The target is a SnoaL-like polyketide cyclase from Actinomycetes.

Target sequence: MPDDELRTLYRKWLPDLWNAEPDSMSGLAADIFAPDAVAHWREGDDHHGPAEIAAQVRQGVLLFDDVVVTLDHGPIVDGELVAAQWTFRGRVKPGWEDVPAAPGTPVRYRGMDLLRASGGRFVEYWPFGDNLNLMTQLGALGT

Starting minibinder: SVGLDDLGFDEMKEFFKARRKAREKLEAARGSDPDDLRKVIREVEQELEDTLDEIDQRKRRRR

Backbone model:
Amino acid sequence: MPDDELRTLYRKWLPDLWNAEPDSMSGLAADIFAPDAVAHWREGDDHHGPAEIAAQVRQGVLLFDDVVVTLDHGPIVDGELVAAQWTFRGRVKPGWEDVPAAPGTPVRYRGMDLLRASGGRFVEYWPFGDNLNLMTQLGALGT
Amino acid sequence: SVGLDDLGFDEMKEFFKARRKAREKLEAARGSDPDDLRKVIREVEQELEDTLDEIDQRKRRRR
């Protein structure tokens, strides 16, 4: 697959899908990921196929208000591999009452994506978010 | 047990819920004698550890 096509495919995923209307994410993911794709979220958290992958994104973005995801570096292409560095921004939603951080508190955390493409779509995905940083902003280590 | 950096969004919600219940127990124990308070603190610490252990076991079973 040409490098420019891989860059275009990645941008459909991030930032475009991550910033799309949550209800549209499943349909968008079907054009990005192969039916048998596997996403390896952190240890013990594999997701299979476009619908499950989209559901993880949707679940995450719905926890916050005013979500904006930005592509900071890349995508970097080497053969069928794509890597990128991103930032997630949002605000603590009022309905998440158990979180010590006050509603409206801005949150920002960064991460990296690594993906493998085959047949014009992504078939394997390794997301790495700075989850401890997010948990700290939500108040996990505070009073 | 799983560390805080390994929690996905569902598990973050579970953790924060357990943490809020722990704070409520400690607040309810305010004014207890020192031995009773230390026992409540140990109980709360164990309950949070148990929550993280349950999350870790569920992740291993899904593999």

All structures and binding outcomes here are computational predictions, and none has been measured.

Trial 1 makes R19H in the binder's first helix and is predicted to bind better. Arg19 hydrogen-bonds to the backbone of target Gly142, whereas His19 bonds to the backbone of target Ala140 and rests against that residue. The compact ring may suit this loop better. Elsewhere, binder Leu4 now meets target Leu132, and binder Arg23 reaches target Pro100 and the Asp98 backbone. This variant becomes the current lead.

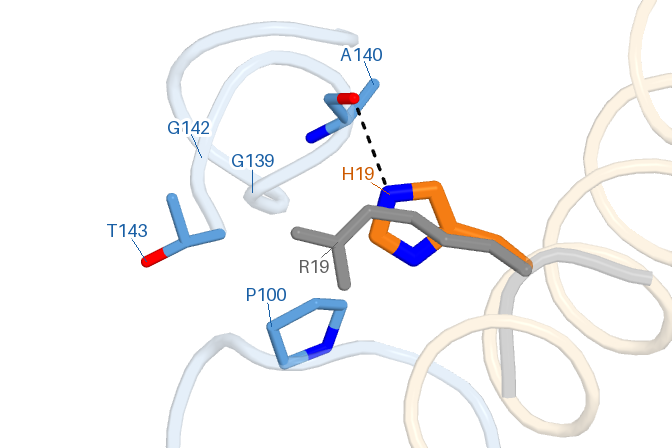
R19H near target Ala140 and Gly142, with the old side chain in gray, the new one in orange and target residues in blue. Here and below, any dashes link polar atoms that lie close in one sampled model; the text goes by what most predictions agree on, which may be fewer bonds.

Trial 2, L7R+R20K+R23V, brings a large predicted loss. In the current lead, binder Leu7 makes a backbone hydrogen bond to target Asn131, while binder Arg20 forms a salt bridge with target Asp98. Lysine keeps that positive charge, but valine cannot replace Arg23's side-chain hydrogen bonding. The variant cannot be placed reliably on the target, and no mutation can be singled out.

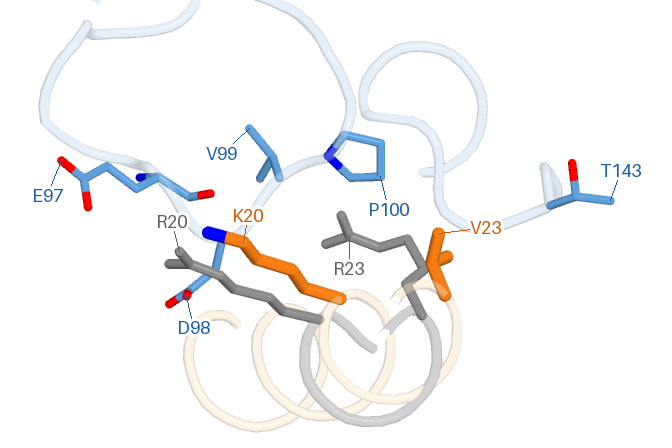
R20K and R23V overlaid on the earlier pose, near target Asp98 and Pro100.

In trial 3, F16N is computed to be strongly unfavorable. Binder Phe16 nestles between target Trp96, Asp98, Val99 and Pro100 on one side and Met135, Leu138 and Ala140 on the other. Small, polar asparagine probably leaves this largely hydrophobic site underfilled, though its own contacts are uncertain.

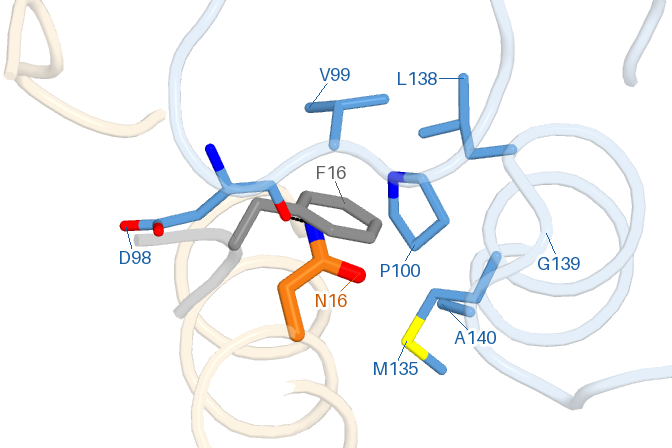
F16N among target Val99, Pro100, Met135 and Leu138.

M12H, in trial 4, is expected to reduce affinity sharply. From the first helix, binder Met12 lies against target Asn131, Leu134 and Met135. No dependable complex emerges with histidine, whose rigid, polar ring is plausibly a poor substitute for a flexible, greasy chain.

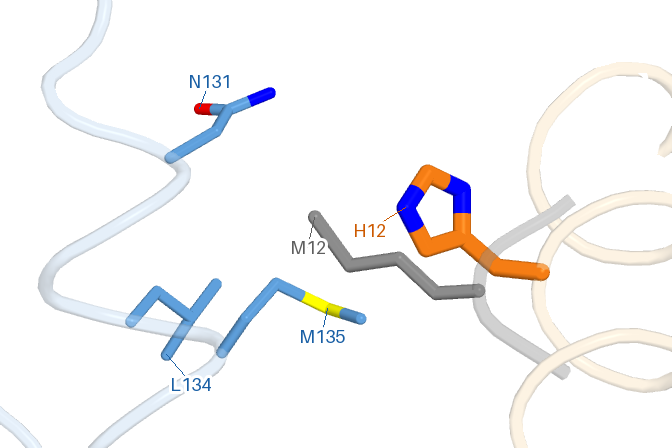
M12H overlaid on the earlier pose, beside target Asn131, Leu134 and Met135.

Trial 5 combines D5Y+M12L+R23W and is predicted to bind far worse. Binder Asp5 only grazes target Asn131 and Leu132, but the other mutations alter closer contacts. Leucine puts a branched chain in place of Met12, and tryptophan puts a bulky, neutral ring in place of Arg23. Any of the three could contribute, and the new geometry is unresolved.

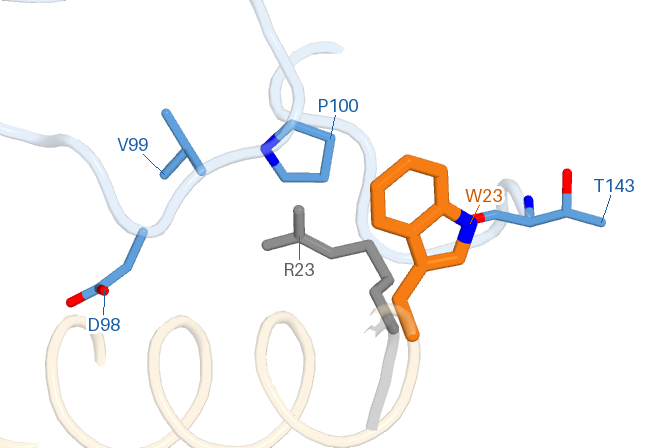
R23W overlaid on the earlier pose, near target Asp98 and Pro100.

Trial 6, L4F+L7H+D10E, is a large predicted loss. Before the change, binder Leu4 touches target Leu132 and Leu141, binder Leu7 bonds to target Asn131, and binder Asp10 hydrogen-bonds to target Gln59. Rings in the loop or a longer acid in the helix might upset this arrangement, but there is no trustworthy structure to show how.

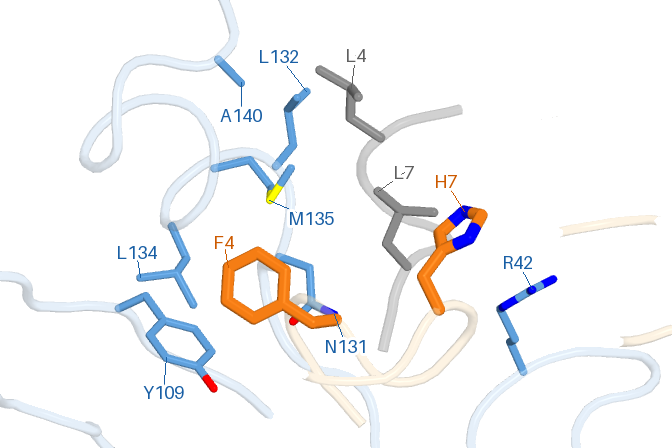
L4F and L7H overlaid on the earlier pose, near target Asn131, Leu132 and Met135.

In trial 7, R23Q is computed to be highly unfavorable. Binder Arg23 hydrogen-bonds to the backbone of target Asp98 and leans on Pro100. Glutamine can also donate hydrogen bonds, but it is shorter and uncharged. Its placement is uncertain, yet the result suggests that arginine's reach or charge matters.

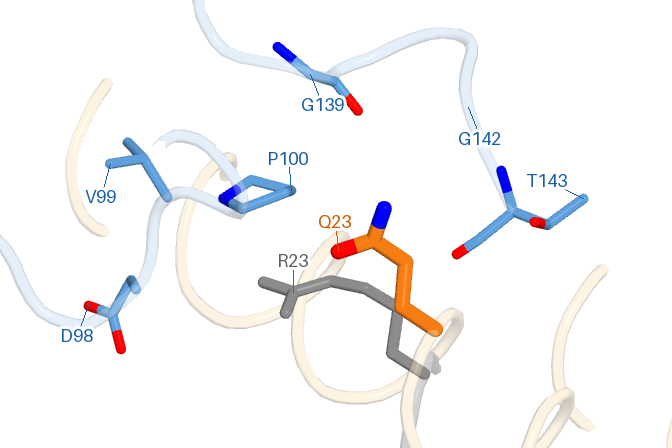
R23Q overlaid on the earlier pose, near target Asp98, Pro100 and Thr143.

Trial 8 tries F16M, which is predicted to bind worse, though less severely than F16N. Methionine is hydrophobic and might preserve some of binder Phe16's packing around target Val99 and Met135, but it lacks the broad, flat ring. The model is too uncertain to confirm this.

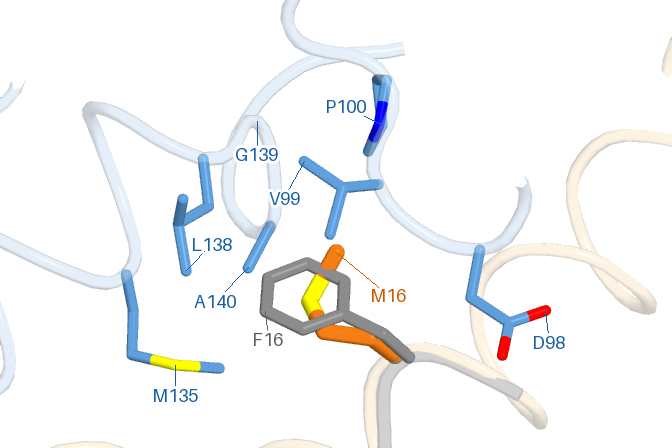
F16M among target Val99, Pro100, Met135 and Leu138.

With F16I in trial 9, affinity is expected to fall steeply, and the binder has no well-defined position. Isoleucine is shorter than phenylalanine and branches close to the backbone, so it may fail to span the gap between target Trp96 and Leu138. Hydrophobicity alone seems insufficient here.

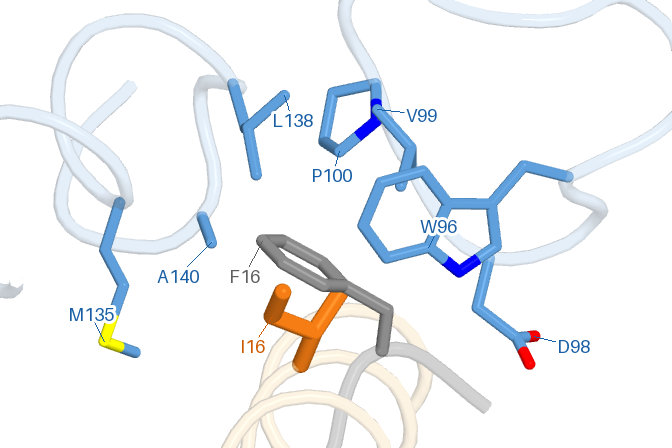
F16I among target Trp96, Val99, Met135 and Leu138.

Trial 10, F9L+F16Y+K59H, is computed to be very unfavorable. It shrinks binder Phe9, which rests on target Gln59, Gly60 and Leu63, and adds a hydroxyl to the closely surrounded binder Phe16. It also replaces Lys59 in the binder's second helix, next to target Arg42 and Asp45. The new contacts are unknown, and the three effects cannot be separated.

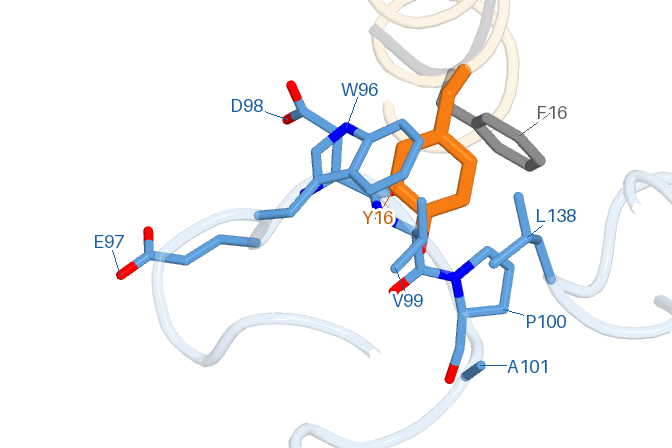
F16Y overlaid on the earlier pose, near target Trp96, Val99 and Leu138.

R23E gives a large predicted loss in trial 11, with no credible bound arrangement. Glutamate cannot donate the hydrogen bond that binder Arg23 gives to the target's Asp98 backbone, and it may be repelled by that acidic loop. Since neutral glutamine also fares badly, losing arginine may be explanation enough.

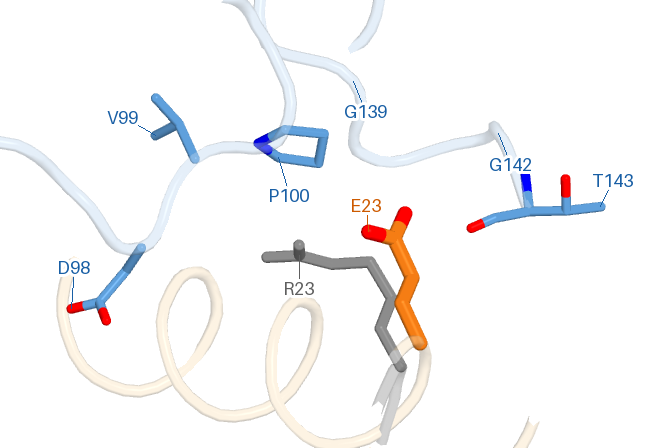
R23E overlaid on the earlier pose, near target Asp98 and Pro100.

Trial 12 makes K59R, which is expected to enhance affinity. Binder Lys59 touches target Asp45, whereas arginine lies against target Arg42 and Gly44 and hydrogen-bonds to the Glu43 backbone. Both sit near the like charge of target Arg42, but the broad guanidinium group may compensate better. Binder Leu4 loses its contact with target Leu132, and binder Asp6 loses a backbone hydrogen bond to target Arg42. K59R joins R19H in the current lead.

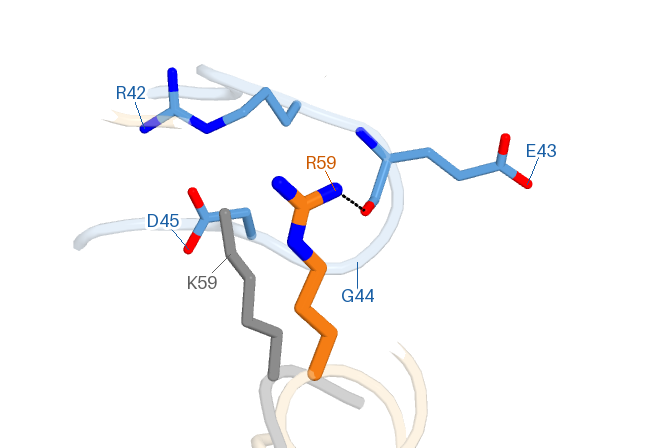
K59R beside target Arg42, Glu43, Gly44 and Asp45.

In trial 13, D36E leaves predicted binding about the same. Neither acid keeps in touch with the target from this spot on the second helix, so the extra length probably has little to act on. The current lead retains Asp36.

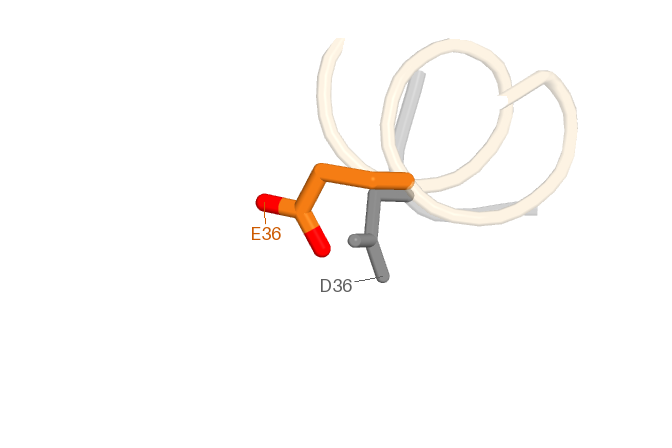
D36E, with no target residue close enough to draw.

Trial 14, R20A, is predicted to bind much worse. Alanine removes both the charge and the long chain that binder Arg20 sets against target Asp98. The variant's position is unclear, but the result suggests that this salt bridge and its packing are important.

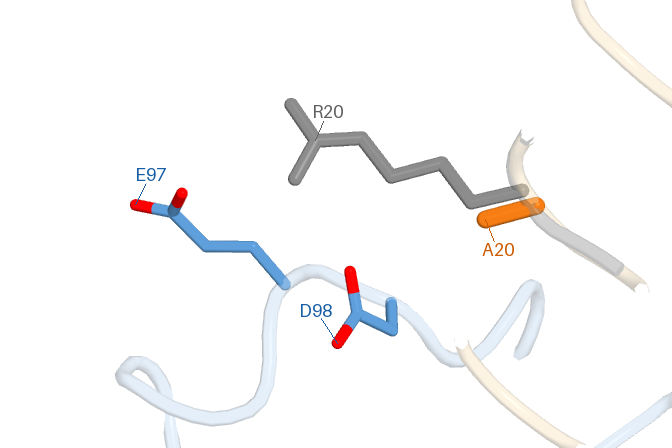
R20A overlaid on the earlier pose, near target Glu97 and Asp98.

L7M is computed to be unfavorable in trial 15. Leucine and methionine at this binder loop position both make the backbone hydrogen bond to target Asn131, so the contacts do not explain the loss. Leu7 stays.

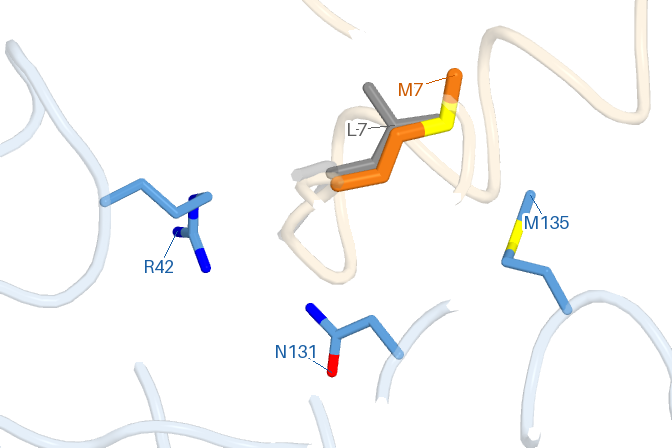
L7M near target Arg42, Asn131 and Met135.

Trial 16 combines D5E+F9W+F15Y for a large predicted gain. Binder Phe9 touches target Gly60 and Leu63. Tryptophan keeps these, adds target Gln59, Phe64 and Leu134, and hydrogen-bonds to the Gln56 backbone. Its larger ring offers both more hydrophobic surface and an NH donor.

Meanwhile, binder Glu5 settles against target Leu132, which Asp5 only brushed, and binder Leu4 regains contact there. Binder Tyr15 merely skims target Met135 and Ala140, where Phe15 had rested on Met135. Trp9 shows the most visible change, but its share of the gain is not isolated. All three mutations enter the current lead.

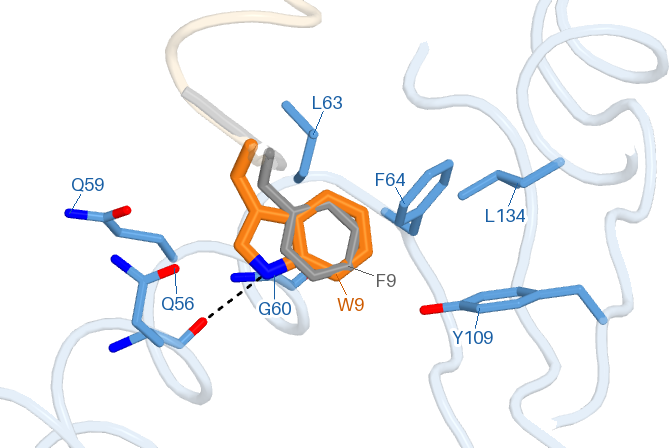
F9W among target Gln56, Gly60, Leu63, Phe64 and Leu134.

Trial 17, E49R, is computed to be roughly neutral. Neither side chain makes a lasting target contact from the binder's second helix, which may be why reversing the charge matters so little. The mutation is not kept.

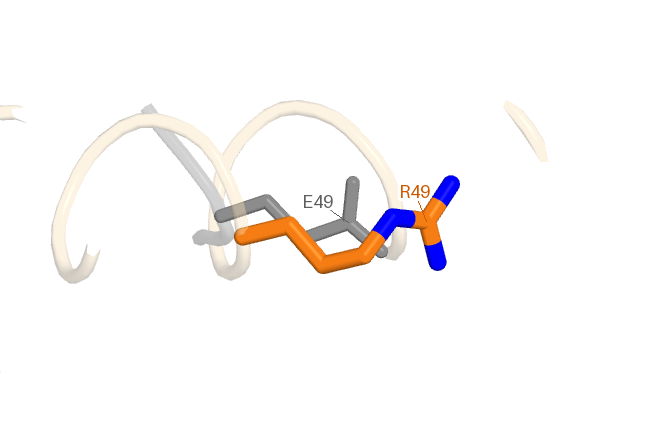
E49R, with no target residue near enough to show.

The best design overall comes from trial 16. It carries D5E+F9W+F15Y+R19H+K59R, has a confidently modelled interface and is predicted to bind far better than the start.

Final sequence: SVGLEDLGWDEMKEYFKAHRKAREKLEAARGSDPDDLRKVIREVEQELEDTLDEIDQRRRRRR

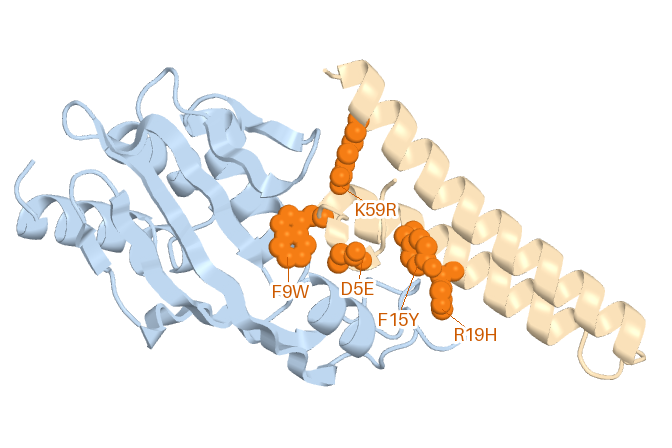
The whole final complex, with the target in pale blue, the binder in pale orange and side chains that differ from the start as orange spheres.

For this target, the predictions favor a hydrophobic face on the binder's first helix. Position 16 prefers phenylalanine, lodged between the target's Trp96 to Pro100 loop and its Met135 and Leu138. Position 12 suits methionine against target Leu134 and Met135. Tryptophan at position 9 covers the patch around target Leu63, although its support comes only in combination with binder Glu5 and Tyr15.

Around that core, the predictions favor side chains that donate hydrogen bonds or pair with acids. Binder Arg20 forms salt bridges with target Glu97 and Asp98. Binder His19 bonds to the target backbone at Ala140 and Gly142, binder Arg23 does so at target Asp98, and binder Arg59 at target Glu43.

The changes to avoid, on these predictions, are nonaromatic replacements for binder Phe16, histidine at 12, methionine at 7, and giving up arginine at 20 or 23. The mutations tried away from the interface, at 36 and 49, are expected to make little difference.